The starting design is a 123-residue nanobody that sits against a coil-containing protein from an unclassified Caudoviricetes virus. Every structure and binding outcome here is predicted rather than measured.

Target: MKVTAITKKHQKNVNAFVAWNAKYDALVDQDKEETRAGENAYAKALDYWCELPKREQANIAKQIPNVKGCY

Starting nanobody: QVQLVESGGGLVQAGGSLRLSCAASGRTFDVVLYAWFRQAPGKEREFVAAVMDFLRGQYADSVKGRFTISRDNAKNTVFLQMNSLKPEDTAVYYCAASERPSRKVREEVFAYWGQGTQVTVSS

Here is the predicted structure of the unmutated complex.
């Protein structure tokens, strides 16, 4: 899944969050979210999330259904 | 090492609203997942709602659209806003916490539990 950043300079961090969140989702589907791999994927997604400004976080949330945003 | 204390329960008429609070204390820095469960008399405890950092809240089908889980990180407090209450929502409501992320929220995931708060909805 691809999400276009609001500001080009954030595109790499947006891509990283989307990729790690997708990996976490795939591990959930395999019943592996409670393994080291699942915990690492969640932690990585959170790290990239925290590096993004709130406007970029809200933009991601509009395009990924299970991510919370400004509502 | 994490203590959870629920409050906000009580008696309310059908159609009414209540807001439950869960105050977390102790080593709360490591907690990543909070949830509410409920248990009616003679029934098994069931999942109600759960929340993690950037993920939308998860809800049991029976409460979707009526209940909202939220988190105040500054106060280590989790809330359950309960609207349009029905007699079948009558139960003891428990707050639960886990240091491990999980989107398949089951009782076994949670290491820490509160003592519960009674919610009674009269018709």
């Amino acid at each position: 899944m691809k999400v276009t950043a609001i500001t080009k300079k954030h595109q790499k961090n947006v891509n990283a969050f989307v990729a790690w969140n997708a990996k976490y989702d795939a591990l959930v589907d395999q019943d592996k979210e409670e393994t080291r791999a699942g915990e690492n994927a969640y932690a990585k997604a959170l790290d990239y999330w925290c590096e993004l400004p709130k406007r970029e976080q809200a933009n991601i949330a509009k395009q990924i259904p299970n991510v919370k945003g400004c509502y | 090492q994490v203590q959870l204390v629920e409050s906000g329960g009580g008696l309310v008429q059908a159609g009414g609203s209540l807001r439950l609070s869960c105050a977390a204390s102790g080593r709360t820095f490591d907690v990543v997942l909070y949830a509410w469960f409920r248990q009616a008399p003679g029934k098994e405890r069931e999942f109600v709602a759960a929340v993690m950092d950037f993920l939308r809240g998860q809800y049991a089908d029976s409460v979707k659209g009526r209940f909202t889980i939220s988190r105040d990180n500054a106060k280590n407090t989790v809330f359950l806003q309960m609207n349009s209450l029905k007699p079948e929502d009558t139960a003891v409501y428990y707050c639960a916490a886990s240091e491990r992320p999980s989107r398949k929220v089951r009782e076994e995931v949670f290491a820490y539990w509160g003592q519960g708060t009674q919610v009674t909805v009269s018709s």

Numbering is sequential along each chain, with no antibody scheme. The binder's CDR2 loop sets Phe54 among the target's Phe17, Tyr42, Ala45, Leu46 and Trp49. Its CDR3 loop brings Arg100, Arg103 and Lys104 to the target's acidic Glu39, Asp25 and Asp31, respectively.

## Step 1: P101Q

How does P101Q affect the predicted favourability of binding? It drops sharply. The binder's Pro101, in CDR3, rests against the target's Glu39 and Tyr42, but the glutamine variant has no reliable placement. Proline's compact, rigid ring may both fit here and shape the loop.

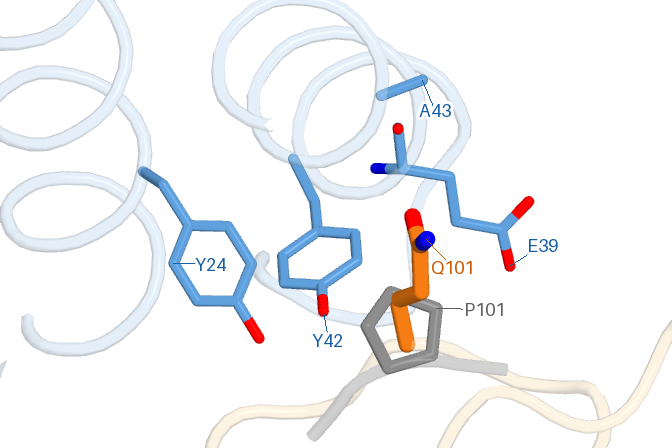
P101Q overlaid on the earlier pose near Tyr24, Glu39 and Tyr42, with the old side chain gray, the new one orange and target residues blue. Here and below, any dashes link polar atoms that lie close in one sampled model; the text counts only contacts that most of the models share.

## Step 2: R103L

Is the R103L variant predicted to bind more strongly? No, more weakly. The binder's Arg103 lies against the target's Tyr24 and Val28 and forms a salt bridge with Asp25. Leucine leaves the pose uncertain, perhaps because an uncharged group suits these acidic surroundings less well.

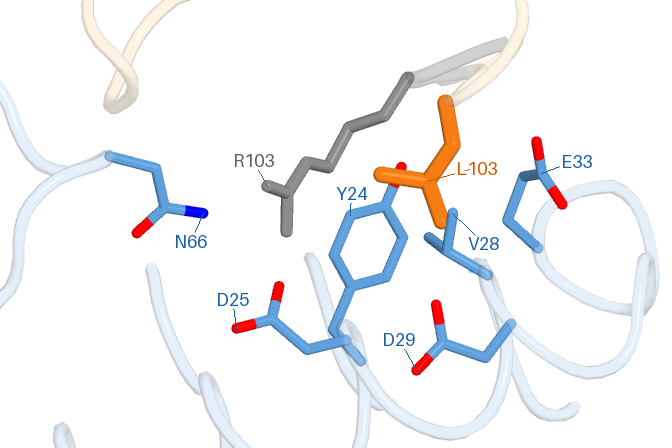
R103L overlaid on the earlier pose, near the target's Tyr24, Asp25 and Val28.

## Step 3: D53E, F54H and L55S

What do D53E, F54H and L55S together do to predicted binding? They weaken it greatly. The original CDR2 residues touch the target's Tyr42, the hydrophobic pocket beside it and Asn66, and the variant finds no dependable pose. Losing nonpolar surface is a plausible cause, though no single mutation can be blamed.

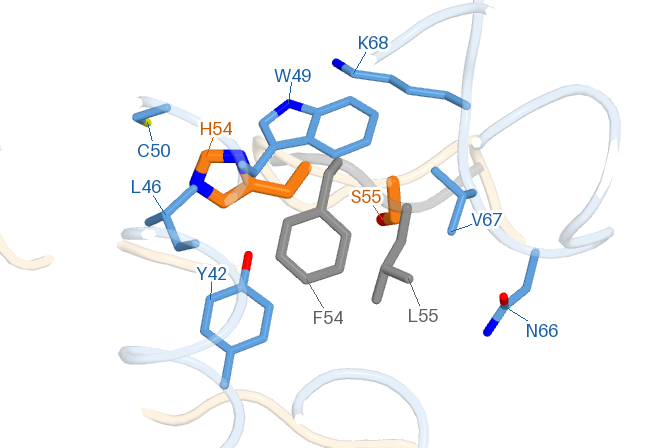
F54H and L55S overlaid on the earlier pose, near the target's Tyr42, Leu46, Trp49 and Asn66.

## Step 4: R56I

How does the computed favourability of binding respond to R56I? It rises substantially. In CDR2, isoleucine gives up arginine's hydrogen bond to the target's Pro65 backbone but keeps the backbone pairing with Asn66 and the packing against Asn66 and Lys68. Two polar CDR3 contacts also disappear, including the bridge to the target's Asp25. Removing a positive charge beside Lys68 may outweigh these losses. R56I carries forward.

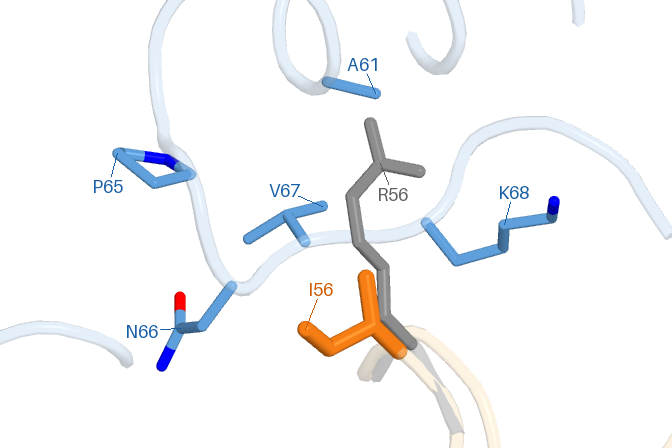
R56I beside the target's Pro65, Asn66 and Lys68.

## Step 5: F54N, I56P and S102L

Do F54N, I56P and S102L make a stronger predicted binder? No, a much weaker one than the best design so far, with no trustworthy pose. Asparagine removes the binder's pocket-filling ring, and proline lacks the backbone NH that may pair with the target's Asn66. Leucine replaces a CDR3 serine that only grazes the target. Their effects cannot be separated.

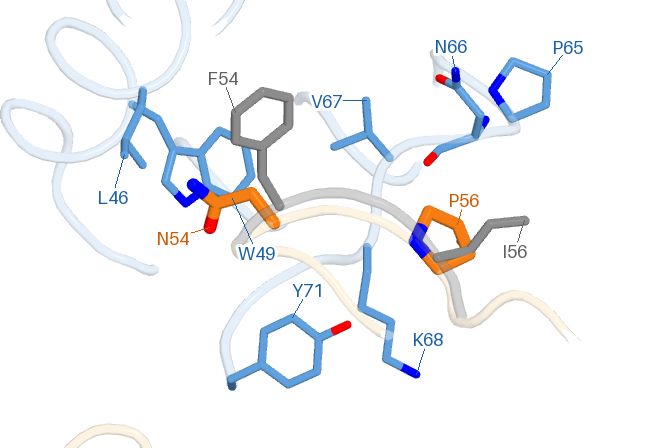
F54N and I56P overlaid on the earlier pose, near the target's Leu46, Trp49, Asn66 and Lys68.

## Step 6: P101K

What does P101K do to modelled binding? It weakens it severely. The binder's Pro101 now touches the target's Tyr24, Glu39 and Tyr42, whereas lysine yields no settled complex. A charge complementary to Glu39 apparently cannot replace proline's shape.

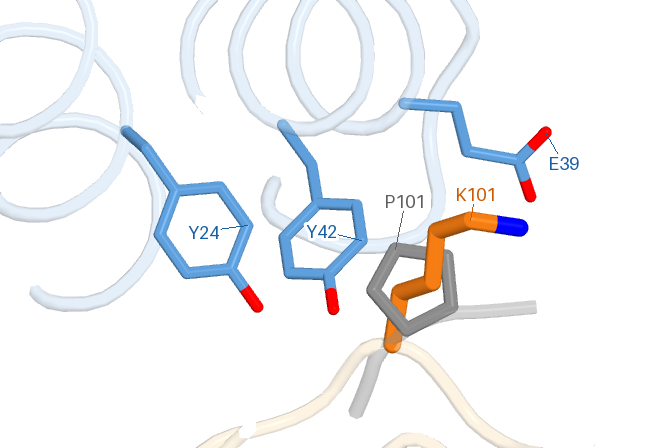
P101K near the target's Tyr24, Glu39 and Tyr42.

## Step 7: D53Q

Where does D53Q take the predicted favourability of binding? Up. The binder loses a side-chain hydrogen bond to the target's Tyr42, while its backbone bond to Tyr42 and its packing on Leu46 remain. A neutral residue may be easier to bury beside leucine than a charged one. D53Q joins R56I in the best design so far.

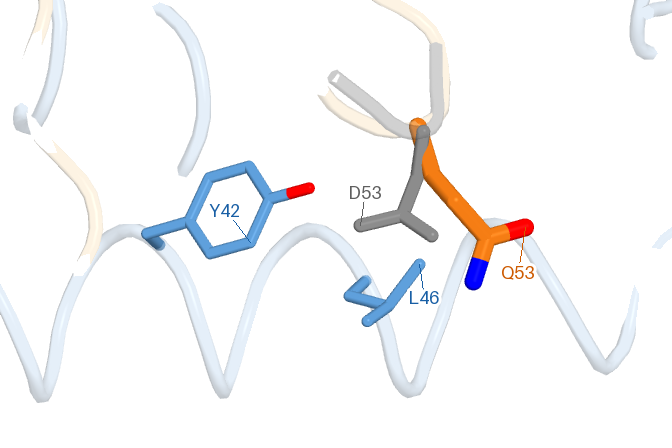
D53Q beside the target's Tyr42 and Leu46.

## Step 8: G57P

Is the G57P variant expected to bind more tightly? No, less tightly. The binder's Gly57, in CDR2, makes a backbone hydrogen bond to the target's Tyr71, while proline only brushes Lys68 and Tyr71. CDR3 also gains packing on the target's Glu39 but loses some on Glu33 and Glu34. The missing bond may be what costs this version of the loop.

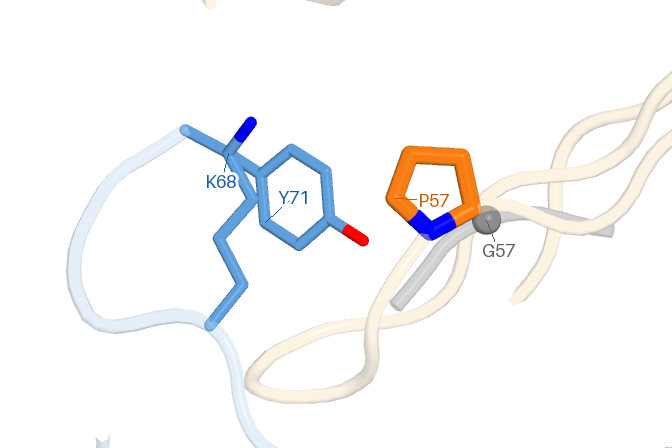
G57P near the target's Lys68 and Tyr71.

## Step 9: F54M

What does F54M do to predicted binding? It weakens it markedly. The binder's Phe54 fills the pocket lined by the target's Phe17 and Trp49, and methionine gives no convincing pose. Hydrophobicity alone seems insufficient, and the pocket probably needs a flat, rigid ring.

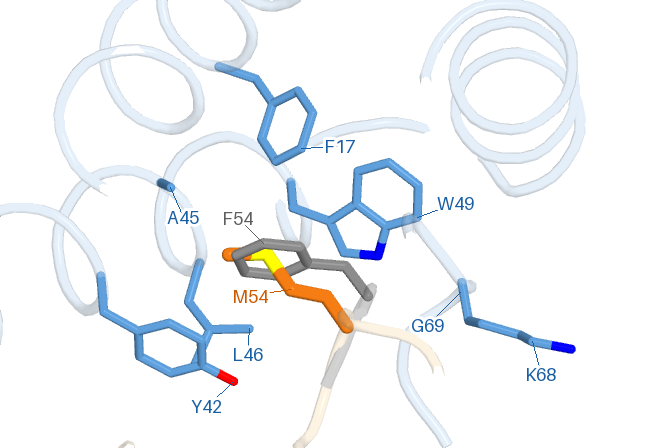
F54M among the target's Phe17, Tyr42, Ala45, Leu46 and Trp49.

## Step 10: F29S

How is the modelled favourability of binding affected by F29S? It falls steeply. The binder's Phe29, in CDR1, has no lasting target contact, yet the serine variant cannot be placed reliably. Contacts do not explain this, though the ring may support the nanobody's own loops.

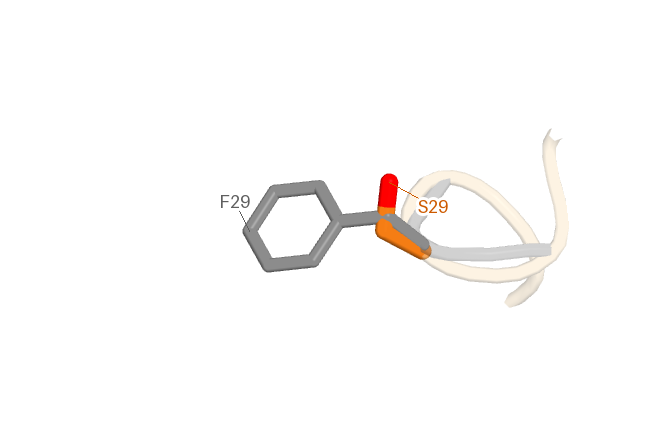
F29S overlaid on the earlier pose, with no target residue close enough to draw.

## Step 11: V105L

Is the V105L variant a stronger binder in the prediction? No, it is far weaker. The binder's Val105, in CDR3, makes no consistent contact with the target, and leucine leaves the pose unresolved. The contacts offer no explanation.

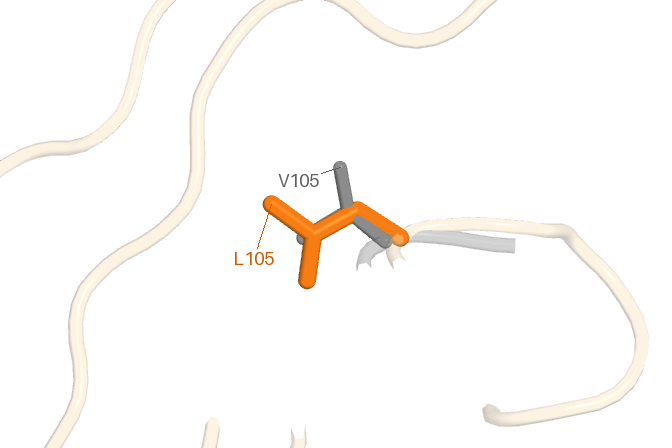
V105L overlaid on the earlier pose, with no target residue near enough to show.

## Step 12: Q53P, G57P and V105L

What do Q53P, G57P and V105L together do to computed binding? They strengthen it. The binder's Pro53 keeps glutamine's contacts with the target's Tyr42 and Leu46, Pro57 trades the Tyr71 bond for packing on Lys68, and Leu105 stays off the interface. The binder's Leu55 replaces Met52 against the target's Tyr24, Ile56 reaches the target's Val67, and Lys104 adds a salt bridge to its Glu33.

G57P and V105L each hurt alone, so context matters. The prolines may jointly set CDR2's shape, but Q53P is not tested alone. All three carry forward.

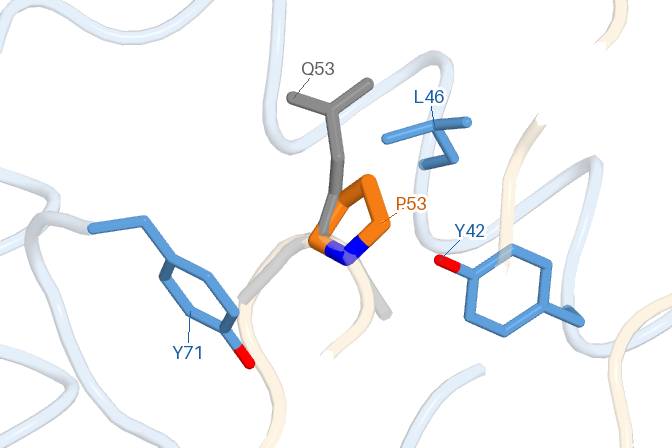
Q53P near the target's Tyr42, Leu46 and Tyr71.

## Step 13: M52I, F54Y and R100H

How do M52I, F54Y and R100H affect the expected favourability of binding? It goes far down. The binder's Ile52 still touches the target's Tyr42, and Tyr54 keeps the pocket contacts while adding Val67 and a hydrogen bond to Asn21. The binder's His100 hydrogen-bonds to the target's Glu39 but loses arginine's salt bridge and its bond to the Glu34 backbone. Neighbouring packing thins too. The lost charge or a buried hydroxyl could be responsible, but neither is isolated.

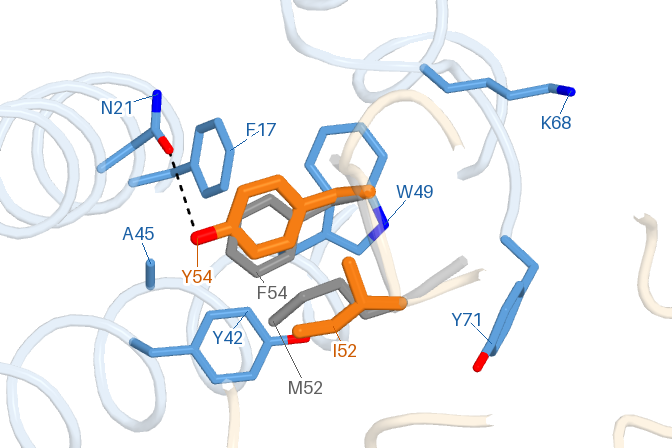
F54Y and M52I near the target's Phe17, Asn21, Tyr42 and Trp49.

## Step 14: L55S

Does L55S give a stronger modelled binder? No, a far weaker one. The binder's Leu55 packs against the target's Tyr24, Tyr42 and Asn66 and makes a backbone bond to Tyr71. Serine merely skims Asn66 and Lys68. It is probably too small and polar for this space, and new packing on Tyr71 elsewhere does not compensate.

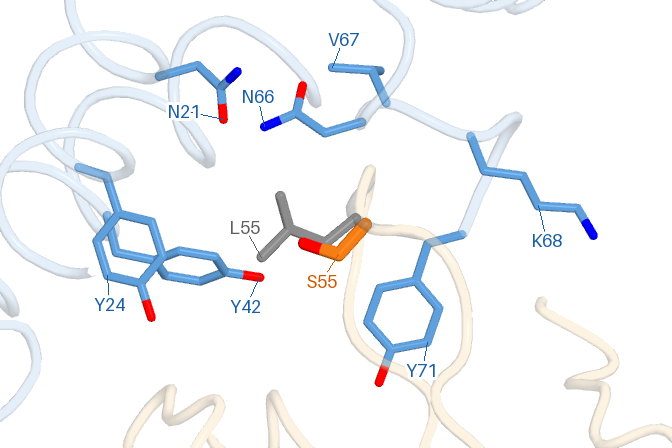
L55S near the target's Tyr24, Tyr42, Asn66 and Tyr71.

## Step 15: P101I

What does P101I do to predicted binding? It weakens it greatly. Isoleucine keeps the target's Tyr42 and exchanges Glu39 for Tyr24, but the binder's Met52 and Leu55 lose packing, despite new contacts elsewhere. With polar, charged and hydrophobic replacements all faring badly, proline's geometry looks decisive.

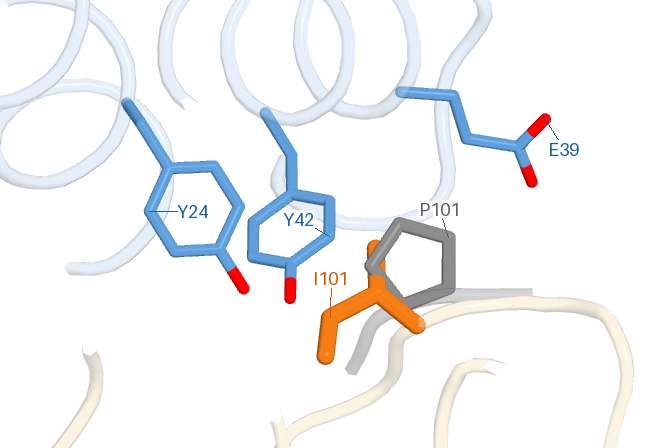
P101I beside the target's Tyr24, Glu39 and Tyr42.

## Step 16: S102R

How does S102R change the computed favourability of binding? It goes down. Arginine gives up serine's hydrogen bond to the target's Glu34, packs on Glu33 and Glu34, and forms a salt bridge with Glu39. Meanwhile the binder's Arg100 loses its bond to the target's Glu34 backbone, and Lys104 its bridge to Glu33. The added bulk and charge seem to displace existing interactions.

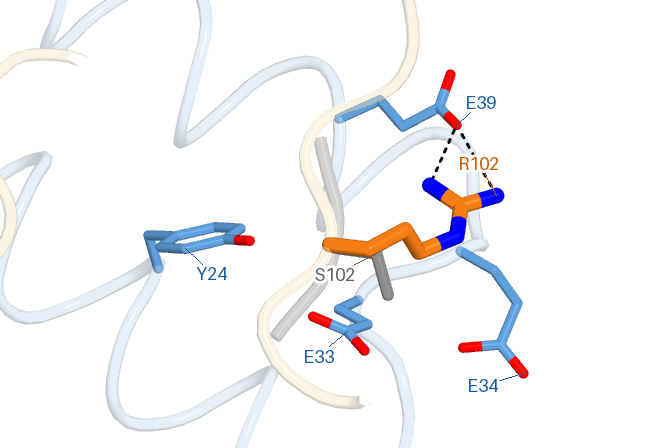
S102R near the target's Glu33, Glu34 and Glu39.

## What this target wants

The best design overall comes from step 12 and carries D53P, R56I, G57P and V105L. It is predicted to bind far better than the start, with a confidently modelled interface.

Final nanobody: QVQLVESGGGLVQAGGSLRLSCAASGRTFDVVLYAWFRQAPGKEREFVAAVMPFLIPQYADSVKGRFTISRDNAKNTVFLQMNSLKPEDTAVYYCAASERPSRKLREEVFAYWGQGTQVTVSS

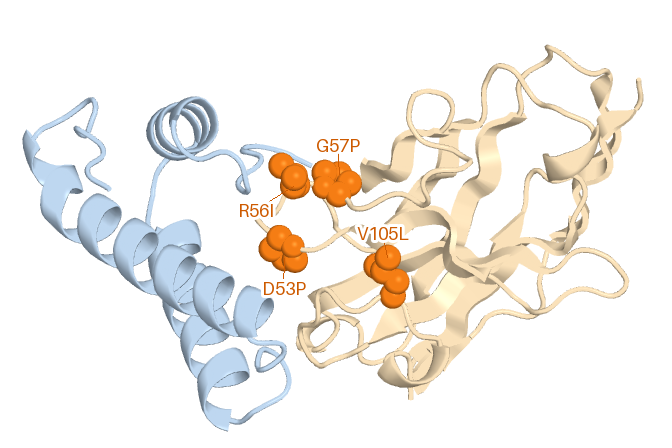
The final complex, with the target pale blue, the binder pale orange and side chains that differ from the start as orange spheres.

In the binder's CDR2, the predictions favor phenylalanine at 54 for the hydrophobic pocket, leucine at 55 against the target's tyrosines, and uncharged residues at 53 and 56, with backbone bonds to the target's Tyr42, Asn66 and Lys68 preserved. In CDR3, they favor proline at 101 and a small polar residue at 102, with Arg100, Arg103 and Lys104 kept facing the acidic patch.

They disfavor replacing Phe54 or Pro101, shrinking Leu55, crowding another arginine in at 102, and treating the binder's Phe29 as expendable because it lies off the interface. Pro57 and Leu105 are favored only in their combination with Pro53.